Nanobody substitutions against an arsenate reductase

A tryptophan on a strand of the target, arsenate reductase from Carnobacteriaceae, sat in the modelled binding site beside a tyrosine and a helix rich in charged side chains. The binder was a 126-residue nanobody. Every structure and binding effect reported here was predicted, and none was measured.

Target sequence: MLVYYGHPTCTTCKRAEKWLDVNNIAYDWKNIKEETPSKELLTQLLENETVTKRRLFNTSGNLYKELGLKDKLDDLTTEEAVAYLINDGMLIRRPFVTNGKEVTVGFKEDQFSEIWG

Starting nanobody: QVQLVESGGGPVEAGGSLRLSCAASGRTYDIRMMAWFRQAPGKEREFLSVLGRYSNTPSIADSVKGRFTMSRDPAKITVYLQMNGLKPEDTAVYYCAAARRSYRSSEVTPSYLDDWGQGTQVTVSS

Numbering runs sequentially along each chain and follows no antibody scheme. The nanobody met the target with its three variable loops. CDR1 reached the target's Pro8, Glu17, Tyr27, Trp29 and Glu34, CDR2 lay against the helix from Lys14 to Asp21, and CDR3 ran along the strand from Tyr27 to Trp29. The starting design was the initial running best.

After arginine 32 to lysine in CDR1 and arginine 100 to tyrosine in CDR3, the binder was predicted to bind far more loosely. Arg32 had formed a salt bridge with the target's Glu17 while lying against Tyr27 and Trp29, and Arg100 had shared a backbone hydrogen bond with Trp29. Lysine keeps the charge but lacks arginine's flat guanidinium group, which suits aromatic neighbours. No reliable pose emerged, and neither change could be blamed alone.

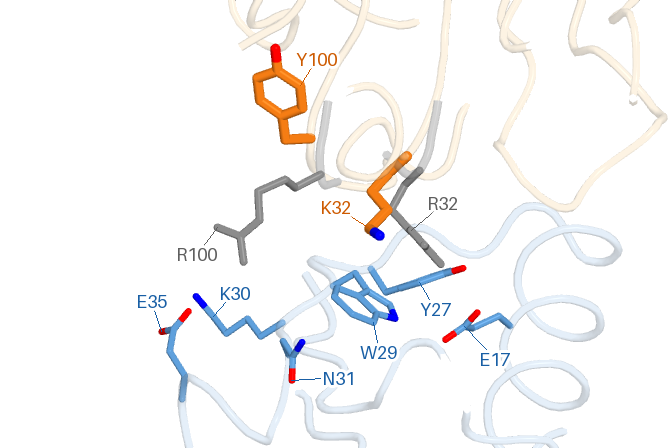
Arginine 32 to lysine and arginine 100 to tyrosine near the target's Glu17, Tyr27 and Trp29, with old side chains gray, new ones orange and target residues blue. Throughout, dashed lines are the polar contacts of just the one model drawn; the text follows the consensus of the predictions, so the two can differ.

When tyrosine 54 to arginine in CDR2 and arginine 104 to tyrosine in CDR3 went into the binder, predicted affinity fell sharply. Tyr54 had rested on the target's Lys14, Glu17, Lys18 and Asp21, hydrogen bonding to Glu17, while Arg104 had leaned on Asn24. An arginine near those lysines might be repelled, but the candidate had no dependable pose to check this against.

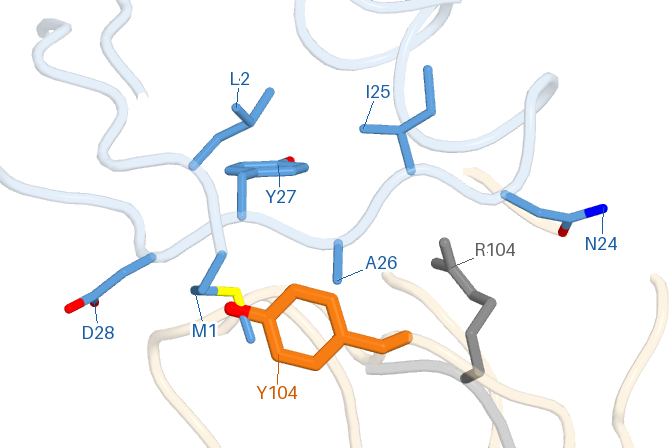
Arginine 104 to tyrosine, overlaid on the earlier pose, near the target's Asn24, Ile25 and Ala26.

With arginine 101 to lysine and serine 102 to aspartate, both in CDR3, the modelled interaction was strongly disfavoured. Arg101 had touched the target's Met1 and formed a salt bridge with Asp28. Ser102 had sat against Tyr27, hydrogen bonded backbone to backbone. The candidate could not be placed with confidence, perhaps because it brought a negative charge near the target's Asp21.

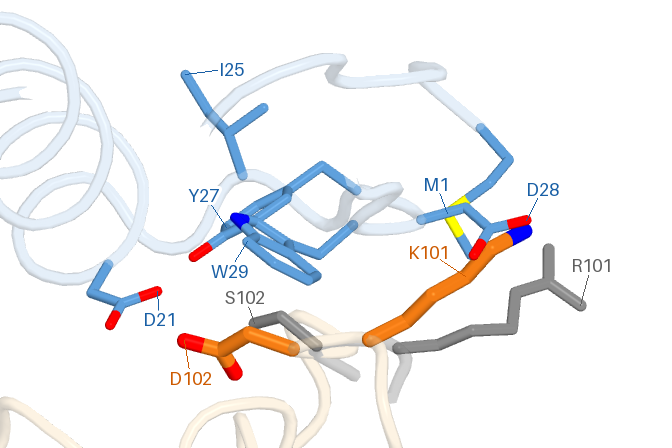
Serine 102 to aspartate and arginine 101 to lysine, overlaid on the earlier pose, near the target's Asp21, Tyr27 and Asp28.

Predicted affinity after proline 110 to valine and tyrosine 112 to threonine improved. Neither CDR3 position held a steady contact with the target, before or after. Elsewhere, the binder's Arg53 and Tyr54 gained backbone hydrogen bonds to the target's Asp21, while Asp30 lost its packing on Trp29 and Arg100 its backbone bond to that residue. The pair may have acted indirectly, through loop shape. This candidate became the running best.

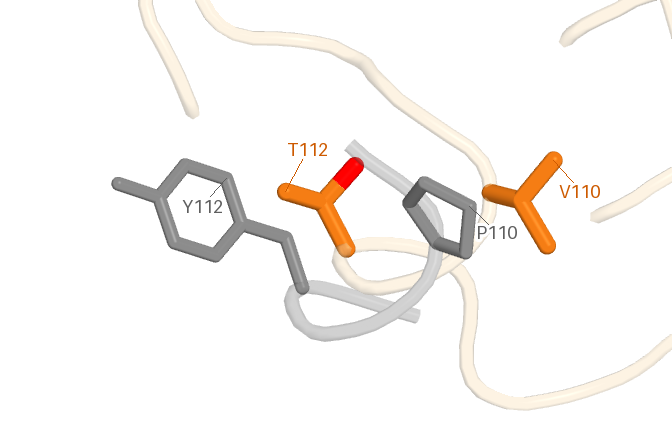
Proline 110 to valine and tyrosine 112 to threonine, with no target residue close enough to draw.

With arginine 27 to tyrosine and tyrosine 29 to isoleucine in CDR1, the computed affinity dropped steeply. The binder's Arg27 had made a salt bridge with the target's Glu34, and its Tyr29 had packed against Pro8 and Trp29. A charge and an aromatic ring were removed together, and either loss could explain why no credible pose remained.

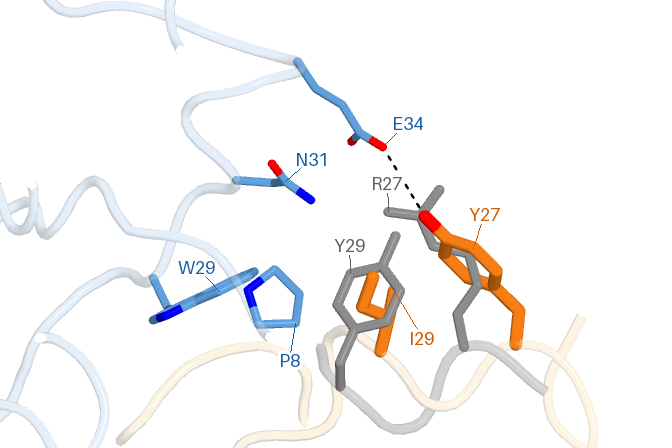
Tyrosine 29 to isoleucine and arginine 27 to tyrosine near the target's Pro8, Trp29 and Glu34.

After serine 102 to glycine, the binder was expected to bind much more loosely. The backbone hydrogen bond to the target's Tyr27 survived, but the packing against that residue disappeared. Glycine has no side chain and makes a loop more flexible, so the backbone bond alone apparently was not enough.

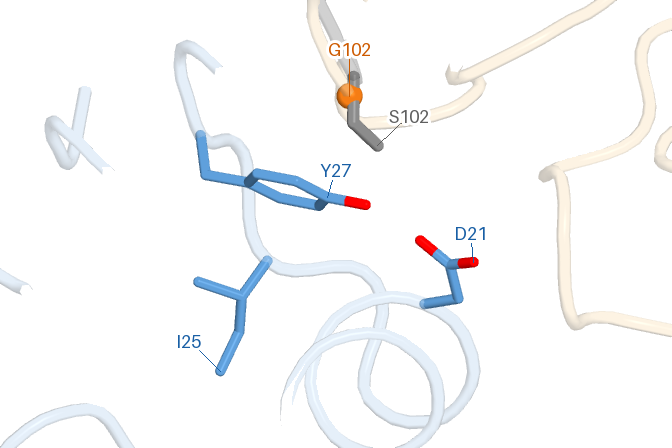
Serine 102 to glycine beside the target's Asp21, Ile25 and Tyr27.

When tyrosine 103 to histidine was put into CDR3, predicted affinity fell. In the running best, Tyr103 packed against the target's Met1, whereas histidine only grazed Asn24 and Ala26. The smaller, more polar ring was probably a poorer partner for methionine.

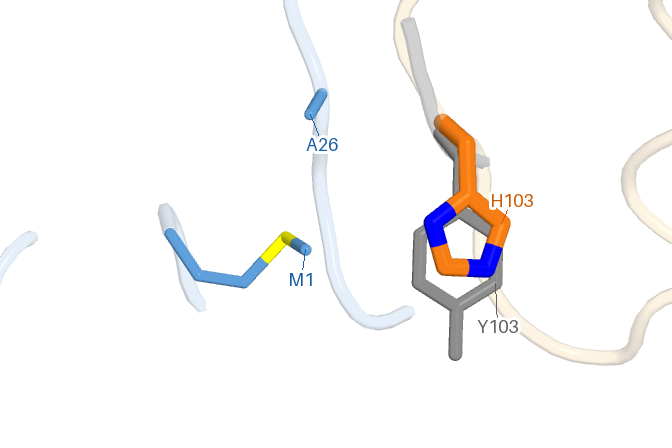
Tyrosine 103 to histidine near the target's Met1 and Ala26.

Under arginine 32 to lysine together with serine 102 to histidine, the modelled interaction was disfavoured. Lys32 still touched the target's Trp29 but lost the Glu17 salt bridge and the Tyr27 contact. His102 kept its hold on Tyr27 and added hydrogen bonds to Asp21 and the Ile25 backbone, while the binder's Arg53 lost its bond to Asp21. The new bonds seemingly did not make up for the losses.

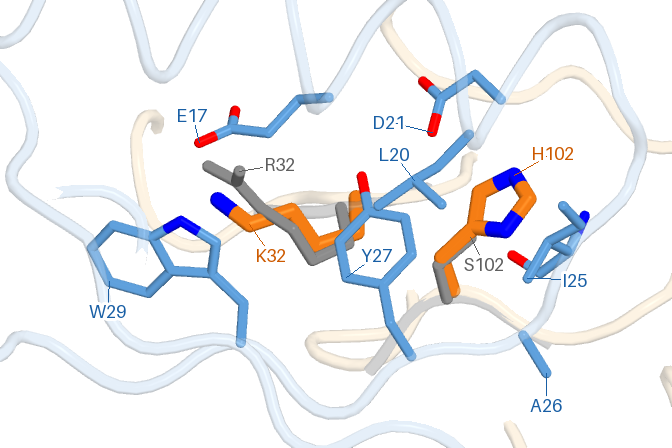
Serine 102 to histidine and arginine 32 to lysine among the target's Glu17, Asp21, Ile25, Tyr27 and Trp29.

Predicted affinity after tyrosine 29 to proline and arginine 101 to phenylalanine was greatly reduced, with no reliable pose. Proline removed the ring that had lain on the target's Pro8 and Trp29, and phenylalanine could not form the salt bridge to Asp28. Their separate costs remained unknown.

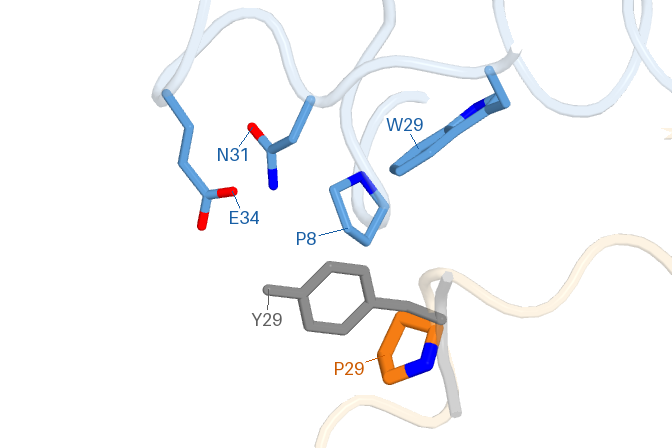
Tyrosine 29 to proline near the target's Pro8, Trp29 and Glu34.

With arginine 100 to phenylalanine and arginine 101 to glutamine, the computed affinity fell heavily, and the binder could not be placed confidently. Arg100 had only brushed the target's Trp29, so the lost charge pairing of Arg101 with Asp28 was the more obvious suspect. A role for Arg100 in shaping the loop was not excluded.

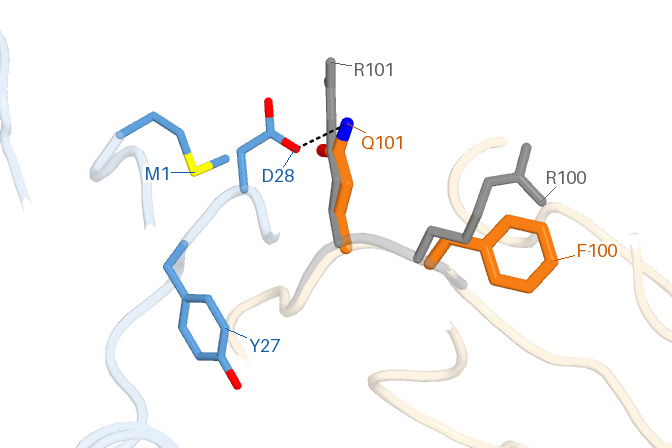
Arginine 101 to glutamine and arginine 100 to phenylalanine near the target's Met1, Tyr27 and Asp28.

After serine 102 to alanine, the binder was predicted to bind tighter. Alanine kept both the backbone hydrogen bond and the packing with the target's Tyr27, so the contacts alone did not explain the gain. A methyl group plausibly supplied the packing that glycine lacked, without a polar group to bury. This candidate became the running best.

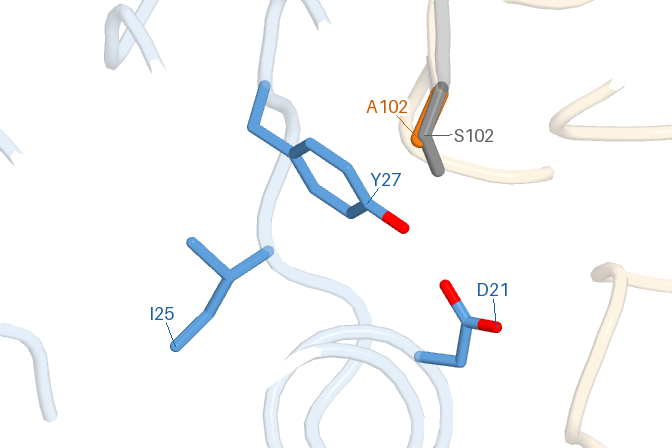
Serine 102 to alanine beside the target's Asp21, Ile25 and Tyr27.

When glycine 52 to alanine in CDR2 and serine 105 to tyrosine in CDR3 were introduced, predicted affinity rose markedly. Gly52 had scarcely reached the target's Asp21, and Ala52 now packed against it. Tyr105 kept the backbone hydrogen bond that serine had made to Asn24. The added methyl may have filled a gap, though neither substitution was tried alone. Both were carried into the running best.

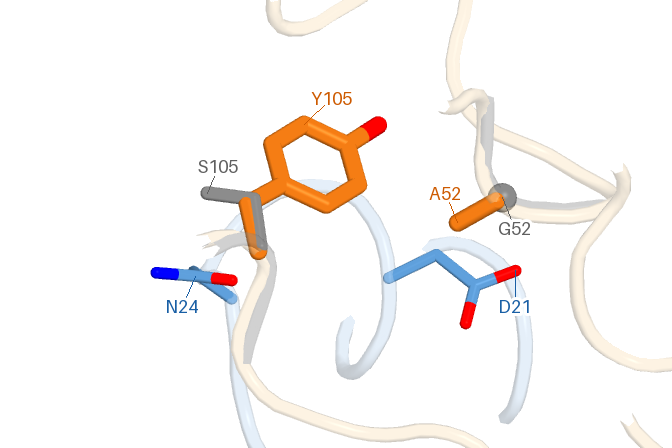
Serine 105 to tyrosine and glycine 52 to alanine near the target's Asp21 and Asn24.

Under arginine 32 to serine and arginine 101 to tyrosine, the modelled interaction was heavily disfavoured. These neutral side chains could not form the salt bridges to the target's Glu17 and Asp28, and serine was probably too short to cover Tyr27 and Trp29. No trustworthy pose was found.

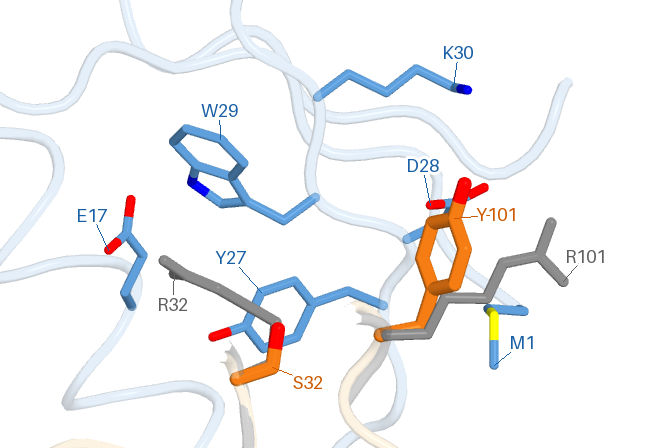
Arginine 101 to tyrosine and arginine 32 to serine, overlaid on the earlier pose, near the target's Glu17, Tyr27, Asp28 and Trp29.

Predicted affinity after arginine 53 to proline in CDR2 and tyrosine 105 to valine in CDR3 was much reduced, and the pose became uncertain. Arg53 had only a light contact with the target's Asp21, and Tyr105 had bonded to Asn24 through the backbone, so the contacts explained little. Proline and the branched valine both restrict backbone shape and might have distorted their loops.

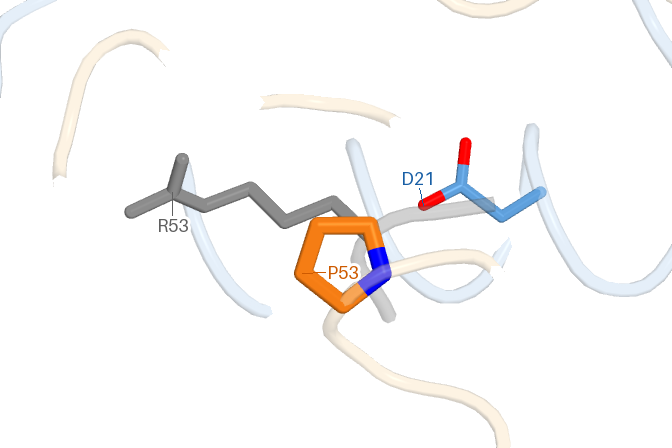
Arginine 53 to proline near the target's Asp21.

With aspartate 30 to methionine in CDR1 and arginine 101 to tryptophan, the computed affinity fell. Asp30 had just skimmed the target's Trp29, and methionine found no lasting contact. Trp101 still packed on Asp28 but offered no salt bridge, a likely cost. The binder's Ser55 gained contact with Asp21, while its Tyr103 left Met1.

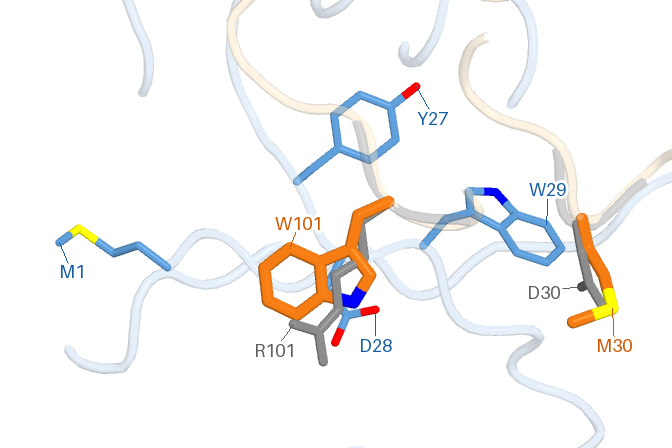
Arginine 101 to tryptophan and aspartate 30 to methionine near the target's Met1, Asp28 and Trp29.

After arginine 32 to leucine, the binder was predicted to bind far more loosely, with no dependable pose. Leucine could in principle pack against the target's Tyr27 and Trp29, but it could not pair with Glu17. Together with the lysine and serine candidates, this suggested that the position needed arginine's combination of charge, reach and flat surface.

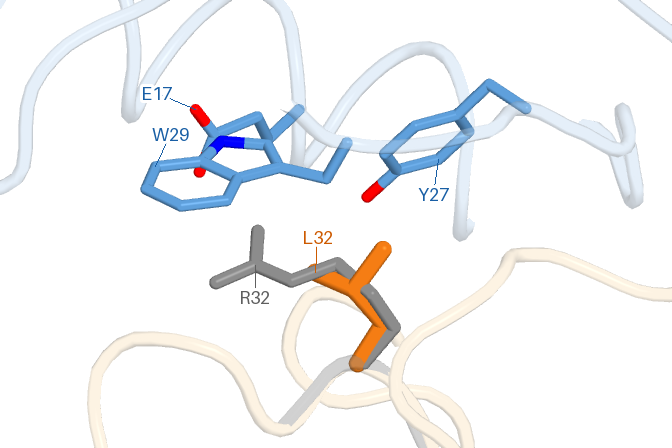
Arginine 32 to leucine, overlaid on the earlier pose, near the target's Glu17, Tyr27 and Trp29.

The best design overall carried glycine 52 to alanine, serine 102 to alanine, serine 105 to tyrosine, proline 110 to valine and tyrosine 112 to threonine. It was predicted to bind far better than the starting nanobody, with a confidently modelled interface.

Final nanobody: QVQLVESGGGPVEAGGSLRLSCAASGRTYDIRMMAWFRQAPGKEREFLSVLARYSNTPSIADSVKGRFTMSRDPAKITVYLQMNGLKPEDTAVYYCAAARRAYRYSEVTVSTLDDWGQGTQVTVSS

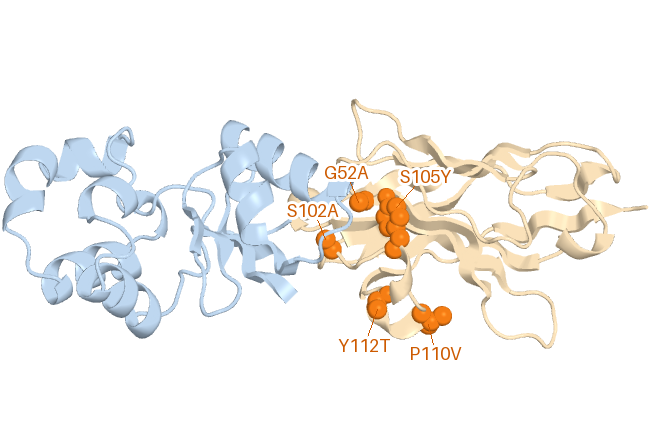
The final complex, with the target pale blue, the binder pale orange and side chains that differ from the start as orange spheres.

For this target, the predictions favoured a binder that paired arginines with acidic residues and laid aromatic rings over neighbouring surfaces. The clearest preferences were for Arg32, spanning the target's Glu17, Tyr27 and Trp29, for a small nonpolar alanine at 102 against Tyr27, and for tyrosine over histidine at 103 against Met1.

Evidence from paired substitutions also supported keeping the binder's Arg101 against Asp28, Arg27 against Glu34, Tyr29 on Pro8 and Trp29, Tyr54 on the helix and Arg104 on Asn24. Ala52 with Tyr105 was favoured as a pair, as was Val110 with Thr112 away from the interface. The predictions argued against glycine at 102 and against replacing the salt-bridging arginines, even with lysine. Less certainly, they discouraged charge or bulk at 102 and proline at 29 or 53.